# Mutating a nanobody against a hemerythrin-like protein

The target is a hemerythrin-like domain-containing protein from Asticcacaulis, possibly a single domain of it.

Target sequence: MNDLRLEAGLCDLNGRHDLYGFIHKGLRKAQAEMLVRLGNEDMITASGRQTLADLRRLLALAALHIQHEETFVHPHMEDAALLERQHDHHRDTFQRLENLIRGIEGAPSALVPAHARRLYLAFGHYVAQDLLHMYEEETVAQPHLWAAMTDAQIGAIEGAIMSSISPQNMAAFMDLIVPALSPAERATLPVAKI

Starting nanobody (VHH): QVQLQESGGGLVQAGGSLRLSCAASGTSIYAYPTGWYRQAPGKEREFVATIIGTVLTDYADSVKGRFTISRDNAKNTVYLQMNSLKPEDTAVYYCAVDLSRRRGLIYWGQGTQVTVSS

Co-folded model of the target and the binder:
């Protein structure tokens, strides 16, 4: 269904404010790279343990991101019920992934590969679900926001989100986002102007 | 329905330590911003520390380096380890979890008194 809307240009930006694009590029890149790392590292090694630490950081940023959407964006939507159900499922999944990480950390060395495979499969399943979720936001929810709000109003929402983020967490989000942007997109960032 | 139960407050001499606990029931708080606020007599409630997941933490400047927030996910519990306590840390400490959707509602515990004597 959404593919026909894309092909017809119904989701084109047309100069409109893109509330989701940058953070979602960051999340897509980080999730793809994490899936590769979980698949190709031995979790008994120091490098594998660093991958688990990096996964915990990614999950915390994802949890904060969906909180920002629910706090600042969803109040401006007529119906956010589907997105909020998807967020509830994500929150449950974040807890399960943390439990799987703890399972690796607590396993005897001989059993670490089995525990690592459980995490790898579970994370891949989460990535698939989140890619569909972000697609829904960018192809359905965002056009609805554009129809209901001016770019000045959408910019104010983004400003409120940015103001709610501590400098430490902002740096973590920017480390996620900036490498995921095209050169043209990177040039539009406020930090680049100073 | 979420309920938050703080414990671990009390009277302690300056330079001492306390560990506060906030046990949640009713739902998991792992993926929600959870933290500590405090209110001294005659003052506004102020931010102390937050945690998201197990690793994304933030602190008020007045407590950085002295206080550590942590979580035991298996117990659905958040902790505040308070070291090098000062008389100005005297307050009722509240646990809070942000379960808000679109209304910004924060669920609060009942509070636990921390008193630091010189």

The site is mostly helical, taking in target residues from R56 to T71 and from D88 to N99, along with Q168, N169 and the loop residue S166. Numbering is sequential along each chain, with no antibody scheme.

All structures and changes in binding here are computed, not measured. Each step mutates the parent sequence, the best nanobody so far, and is compared with it.

## R to Y at position 101 and R to M at position 102

Does predicted binding survive these CDR3 mutations intact? No, it weakens sharply. In the parent, R101 forms salt bridges with the target's E70 and D88, and R102 with its E84. Both charges go, but the variant has no reliable pose, and neither mutation can be blamed alone.

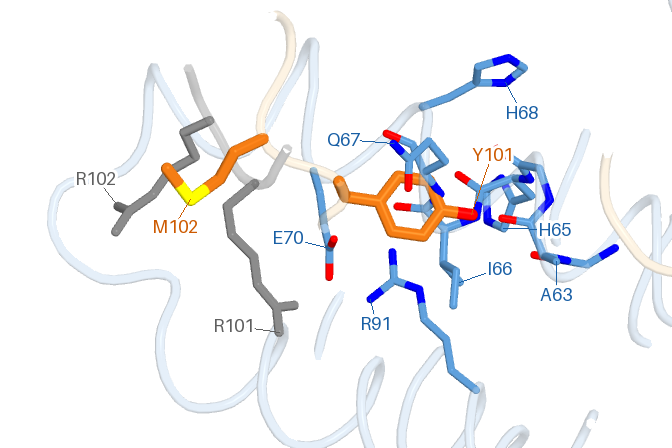
R to Y at 101 and R to M at 102, overlaid on the parent's pose near target Q67, E70 and R91, with old side chains gray, new ones orange and target residues blue. Dashes in these pictures mark polar contacts in a single prediction; the discussion ignores those that don't recur across predictions.

## V to R at position 55

Is arginine at this CDR2 position a favourable change? No, it is predicted to be strongly unfavourable. V55 rests against the target's R56 and R57, so another positive charge is plausibly repelled. The variant cannot be placed with confidence.

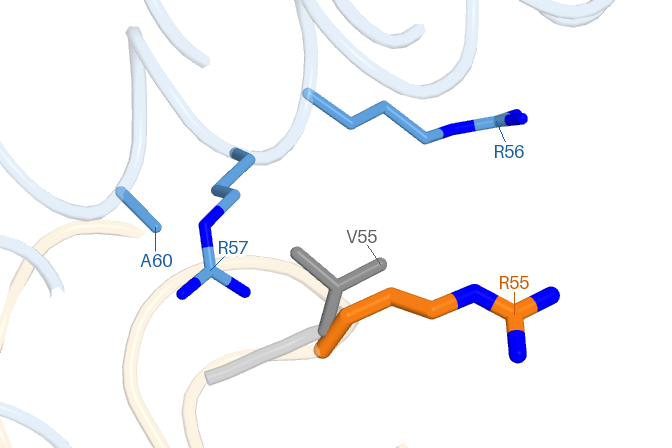
V to R at 55, with target R56, R57 and A60.

## Y to F at position 30 and R to K at position 102

Is this variant likely to gain or lose affinity? It is predicted to gain, and becomes the parent sequence. In CDR1, F30 keeps tyrosine's packing against the target's F94, Q95 and E98 but drops the hydrogen bond to E98. In CDR3, K102 gives up the salt bridge to target E84 and finds no lasting partner. Both polar links seem dispensable, though their loss does not explain the gain.

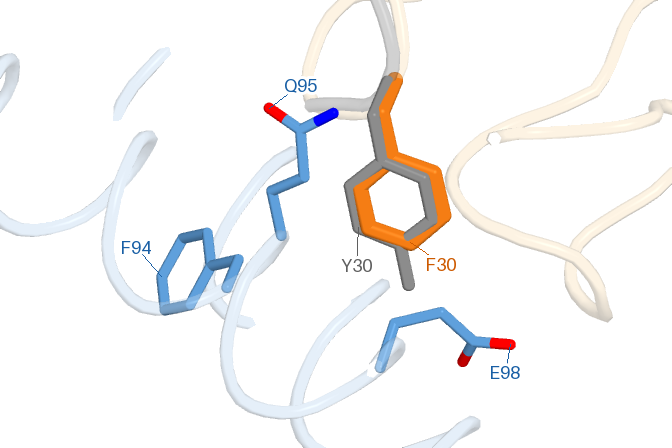
Y to F at 30, with target F94, Q95 and E98.

## I to S at position 52

Does predicted binding survive serine in CDR2 intact? No, it falls steeply. I52 lies against the target's A60 and L64, whereas the small, polar serine reaches only L64, probably leaving that nonpolar surface poorly covered. Hydrogen bonds also vanish from binder S28 to target Q95, and from framework N73 to target Q95 and N99.

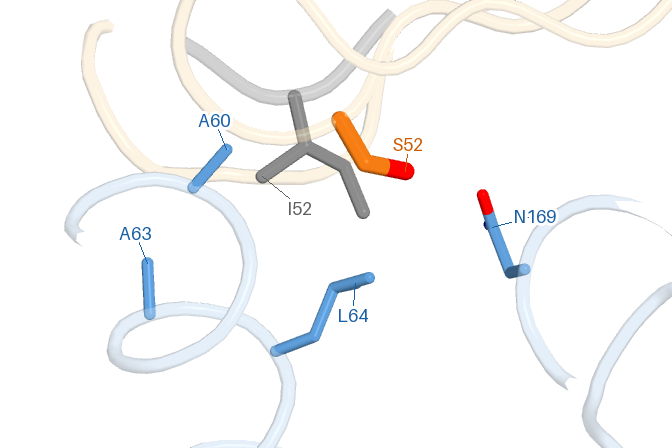
I to S at 52, with target A60, A63 and L64.

## I to M at position 52 and D to Y at position 98

Are these mutations favourable together? No, the prediction is unfavourable. M52 adds the target's A63 to A60 and L64. In CDR3, Y98 keeps the backbone hydrogen bond to target Q67, trades the side-chain bond for packing, and both touches and hydrogen-bonds to target T71. Binder S100 gains a bond to target R91, while binder N73 loses its bonds to Q95 and N99. The new contacts evidently fail to compensate, and the cause remains unclear.

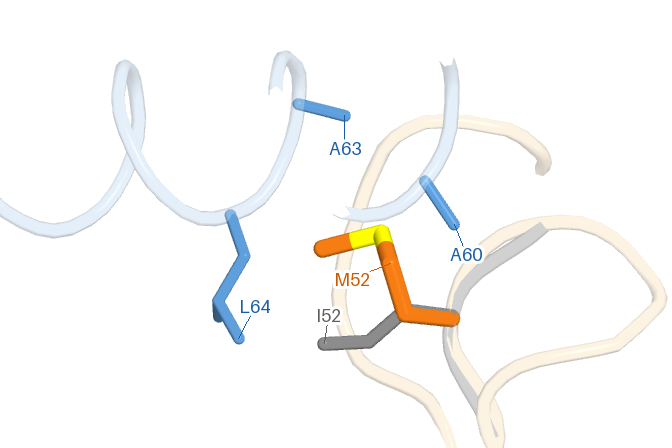
I to M at 52, with target A60, A63 and L64.

## F to K at position 30

Is lysine in CDR1 likely to raise or lower affinity? A large loss is predicted, with no dependable pose. F30 sits on the target's F94, Q95 and E98. Lysine might seem a partner for E98, but tyrosine and phenylalanine both fit here, suggesting that this patch prefers a flat ring.

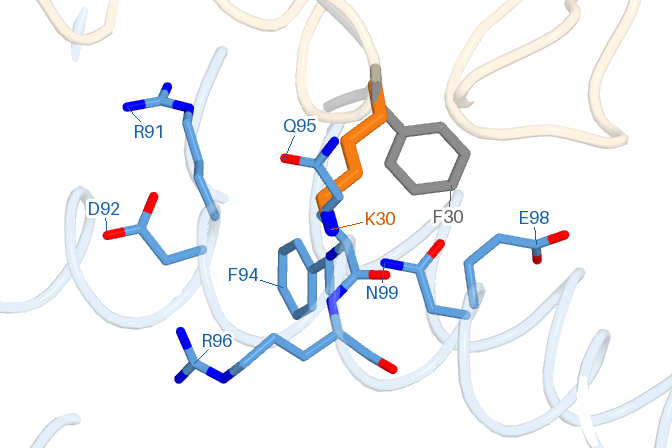
F to K at 30, overlaid on the parent's pose near target F94, Q95 and E98.

## I to T at position 29 and R to S at position 101

Does predicted binding survive this pair intact? Yes, it improves, and both mutations carry forward. Position 29, in CDR1, makes no stable target contact either way. R101 bridges to the target's E70 and D88 but also lies near its positively charged R91. S101 simply touches E70 and hydrogen-bonds to it through the backbone. Binder L56 gains contact with target L64, and binder N73 loses its bond to target N99. Relief of repulsion may help, but the two mutations cannot be separated.

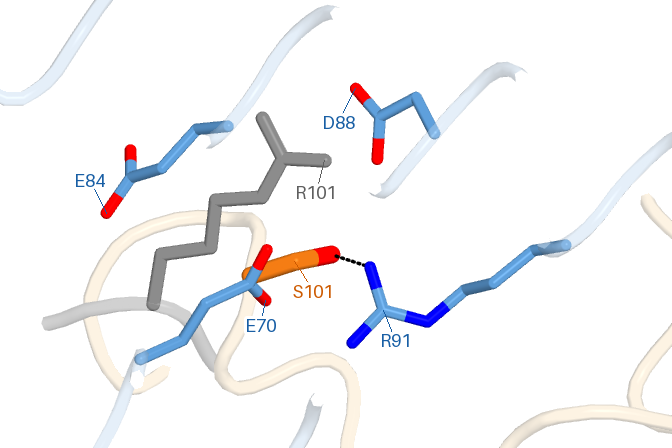
R to S at 101, with target E70, E84, D88 and R91.

## S to I at position 28

Would isoleucine here in CDR1 favour binding? No, it is predicted to be unfavourable. S28 hydrogen-bonds to the target's Q95, while isoleucine can only lean on it, probably a poor exchange beside a polar amide. Binder S101 gains a bond to target E70, but binder K102 approaches the like-charged target R91.

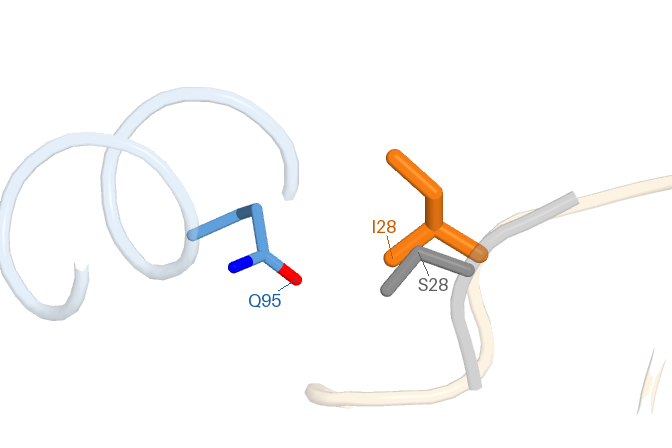
S to I at 28, with target Q95.

## A to F at position 31

Is this CDR1 variant likely to gain or lose affinity? It is expected to lose. A31 touches the target's R91, whereas F31 reaches its L59, A60, A63 and F94. Binder F30 then loses target F94 and Q95, and binder L56 loses target L64. The new ring appears to displace useful packing.

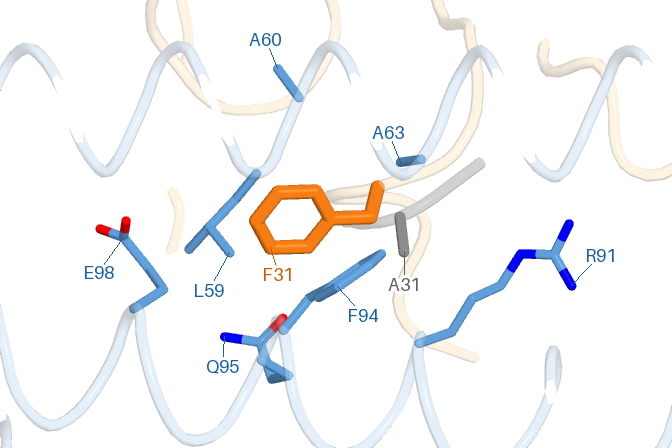
A to F at 31, with target L59, A60, A63, R91 and F94.

## Y to K at position 32 and D to R at position 58

Does modelled binding survive these mutations intact? No, it weakens greatly, and no trustworthy pose emerges. Y32, in CDR1, lies against the target's R91, where lysine would bring like charges together. D58, in CDR2, only grazes the target's S166 and N169, and arginine reverses its charge. Either could be responsible.

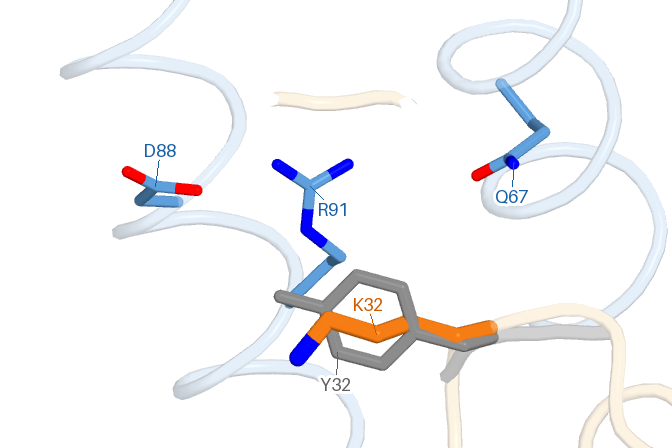
Y to K at 32, with target Q67, D88 and R91.

## L to E at position 56 and D to L at position 98

Is this combination favourable? No, it is predicted to be very unfavourable, and its placement is uncertain. L56, in CDR2, nestles against the target's A60, L61, L64 and N169, a largely nonpolar setting where a charge is probably costly. D98 bonds to target Q67 through its backbone, which leucine could in principle preserve. This step cannot apportion the loss.

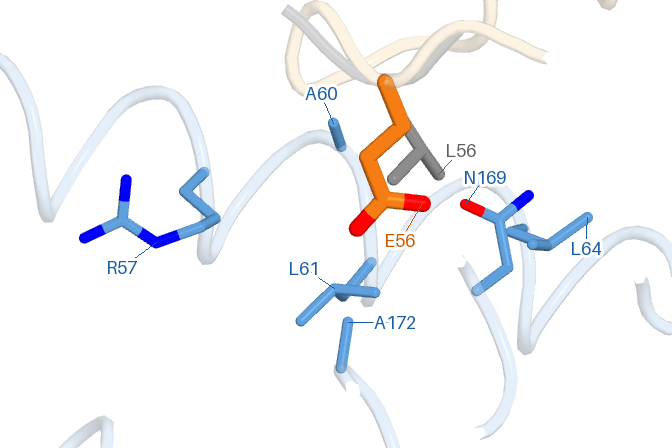
L to E at 56, overlaid on the parent's pose near target A60, L61, L64 and N169.

## I to K at position 106

Is lysine at this CDR3 position likely to raise or lower affinity? A gain is predicted, and the mutation joins the parent sequence. Neither residue keeps a contact with the target, so the interface offers no explanation. An indirect effect on the loop is possible.

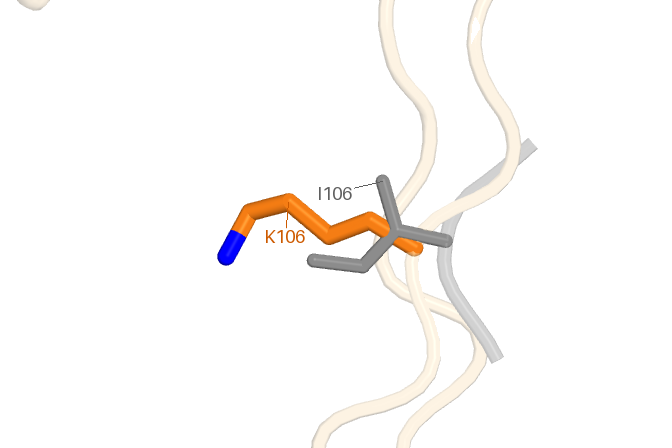
I to K at 106, with no target residue close enough to draw.

## L to Q at position 56

Does predicted binding survive glutamine in CDR2 intact? No, it drops sharply. Q56 keeps the target's A60 and hydrogen-bonds to its N169, but leaves L61 and L64. Binder I52 gains contact with target A63, and binder T57 a backbone bond to target Q168, yet these fall short. As with glutamate, a polar group seems a poor substitute for leucine.

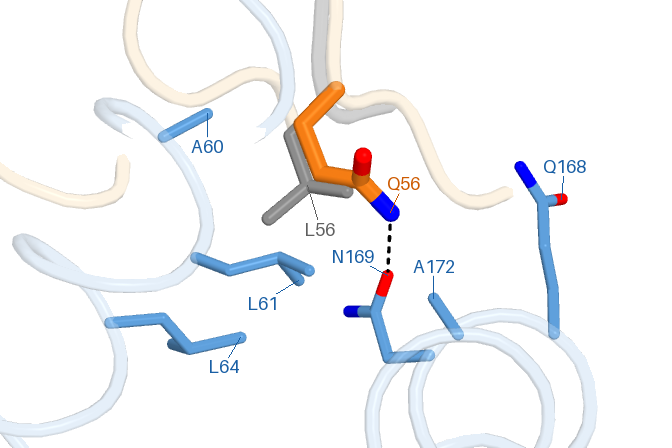
L to Q at 56, with target A60, L61, L64 and N169.

## I to Y at position 52

Is tyrosine a favourable change here in CDR2? No, the prediction is strongly unfavourable. Like serine, it keeps the target's L64 but loses A60. Hydrogen bonds shift too: binder D98 and S100 lose bonds to target Q67 and E70 respectively, while binder D58 and S101 gain bonds to target N169 and E70. Fit seems to matter more than bulk.

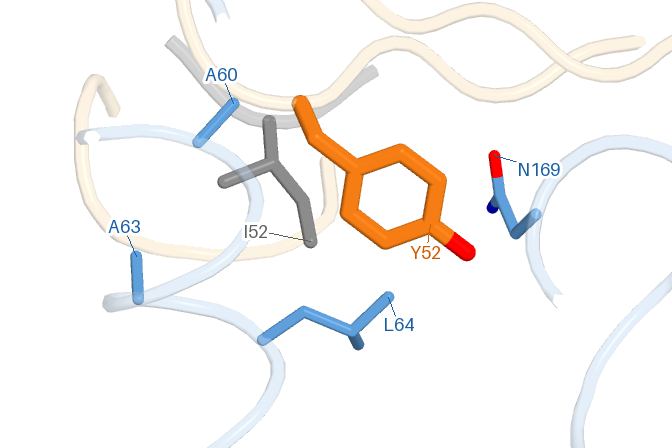
I to Y at 52, with target A60, A63 and L64.

## T to L at position 54

Is this CDR2 variant likely to gain or lose affinity? Neither: predicted affinity roughly holds, and the parent keeps threonine. T54 just brushes the target's R56 and E98, and leucine rests more fully on both. Nonpolar contact with these charged residues apparently earns little.

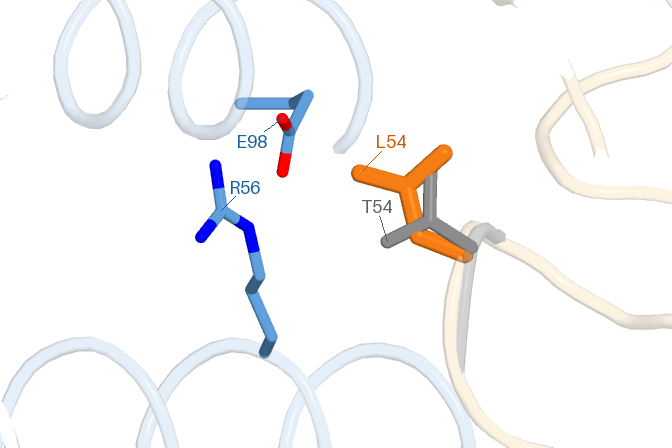
T to L at 54, with target R56 and E98.

## I to M at position 52 and S to Y at position 101

Does predicted binding survive these mutations intact? No, it weakens. M52 again adds the target's A63 to A60 and L64, while Y101, like serine in this parent, only skims target E70. The contacts do not explain the loss. Both mutations have now appeared twice in poorer variants, but never alone.

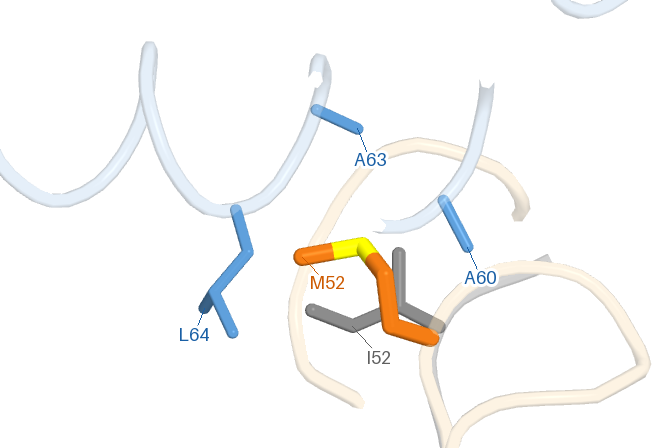
I to M at 52, with target A60, A63 and L64.

## The resulting design and what the target wants

The best design carries I to T at position 29, Y to F at 30, R to S at 101, R to K at 102 and I to K at 106. Its predicted binding is far better than the starting nanobody's, with a confidently modelled interface.

Final sequence: QVQLQESGGGLVQAGGSLRLSCAASGTSTFAYPTGWYRQAPGKEREFVATIIGTVLTDYADSVKGRFTISRDNAKNTVYLQMNSLKPEDTAVYYCAVDLSSKRGLKYWGQGTQVTVSS

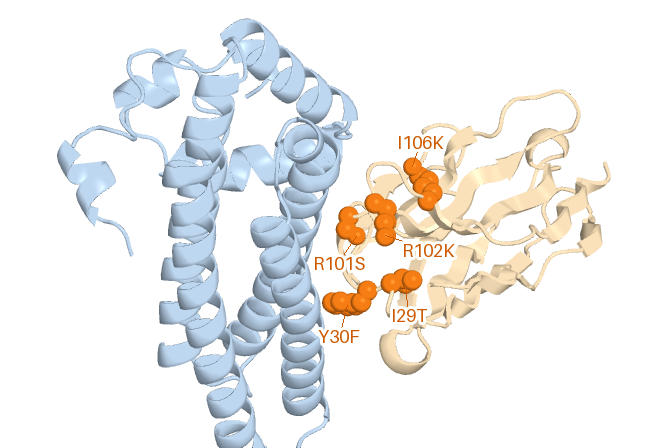
The whole final complex, with the target pale blue, the binder pale orange and side chains that differ from the start as orange spheres.

The predictions favor aliphatic packing from CDR2: isoleucine at 52 and leucine at 56 over the target's A60, L61 and L64, with valine at 55 beside its R56 and R57. In CDR1, they favor serine at 28 bonding to target Q95, an aromatic ring at 30 on target F94, and a small residue at 31, with Y32 retained against target R91.

In CDR3, the best model has D98 hydrogen-bonding to target Q67, and S100 to target Q67, E70 and R91. The starting salt bridges from 101 and 102 appear unnecessary, and lysine at 106 is favored for reasons unknown.

The predictions argue against polar residues at 56, serine or tyrosine at 52, lysine at 30, bulk at 31, and positive charge facing the target's arginines. Added contacts bring little predicted benefit when they displace existing packing or hydrogen bonds.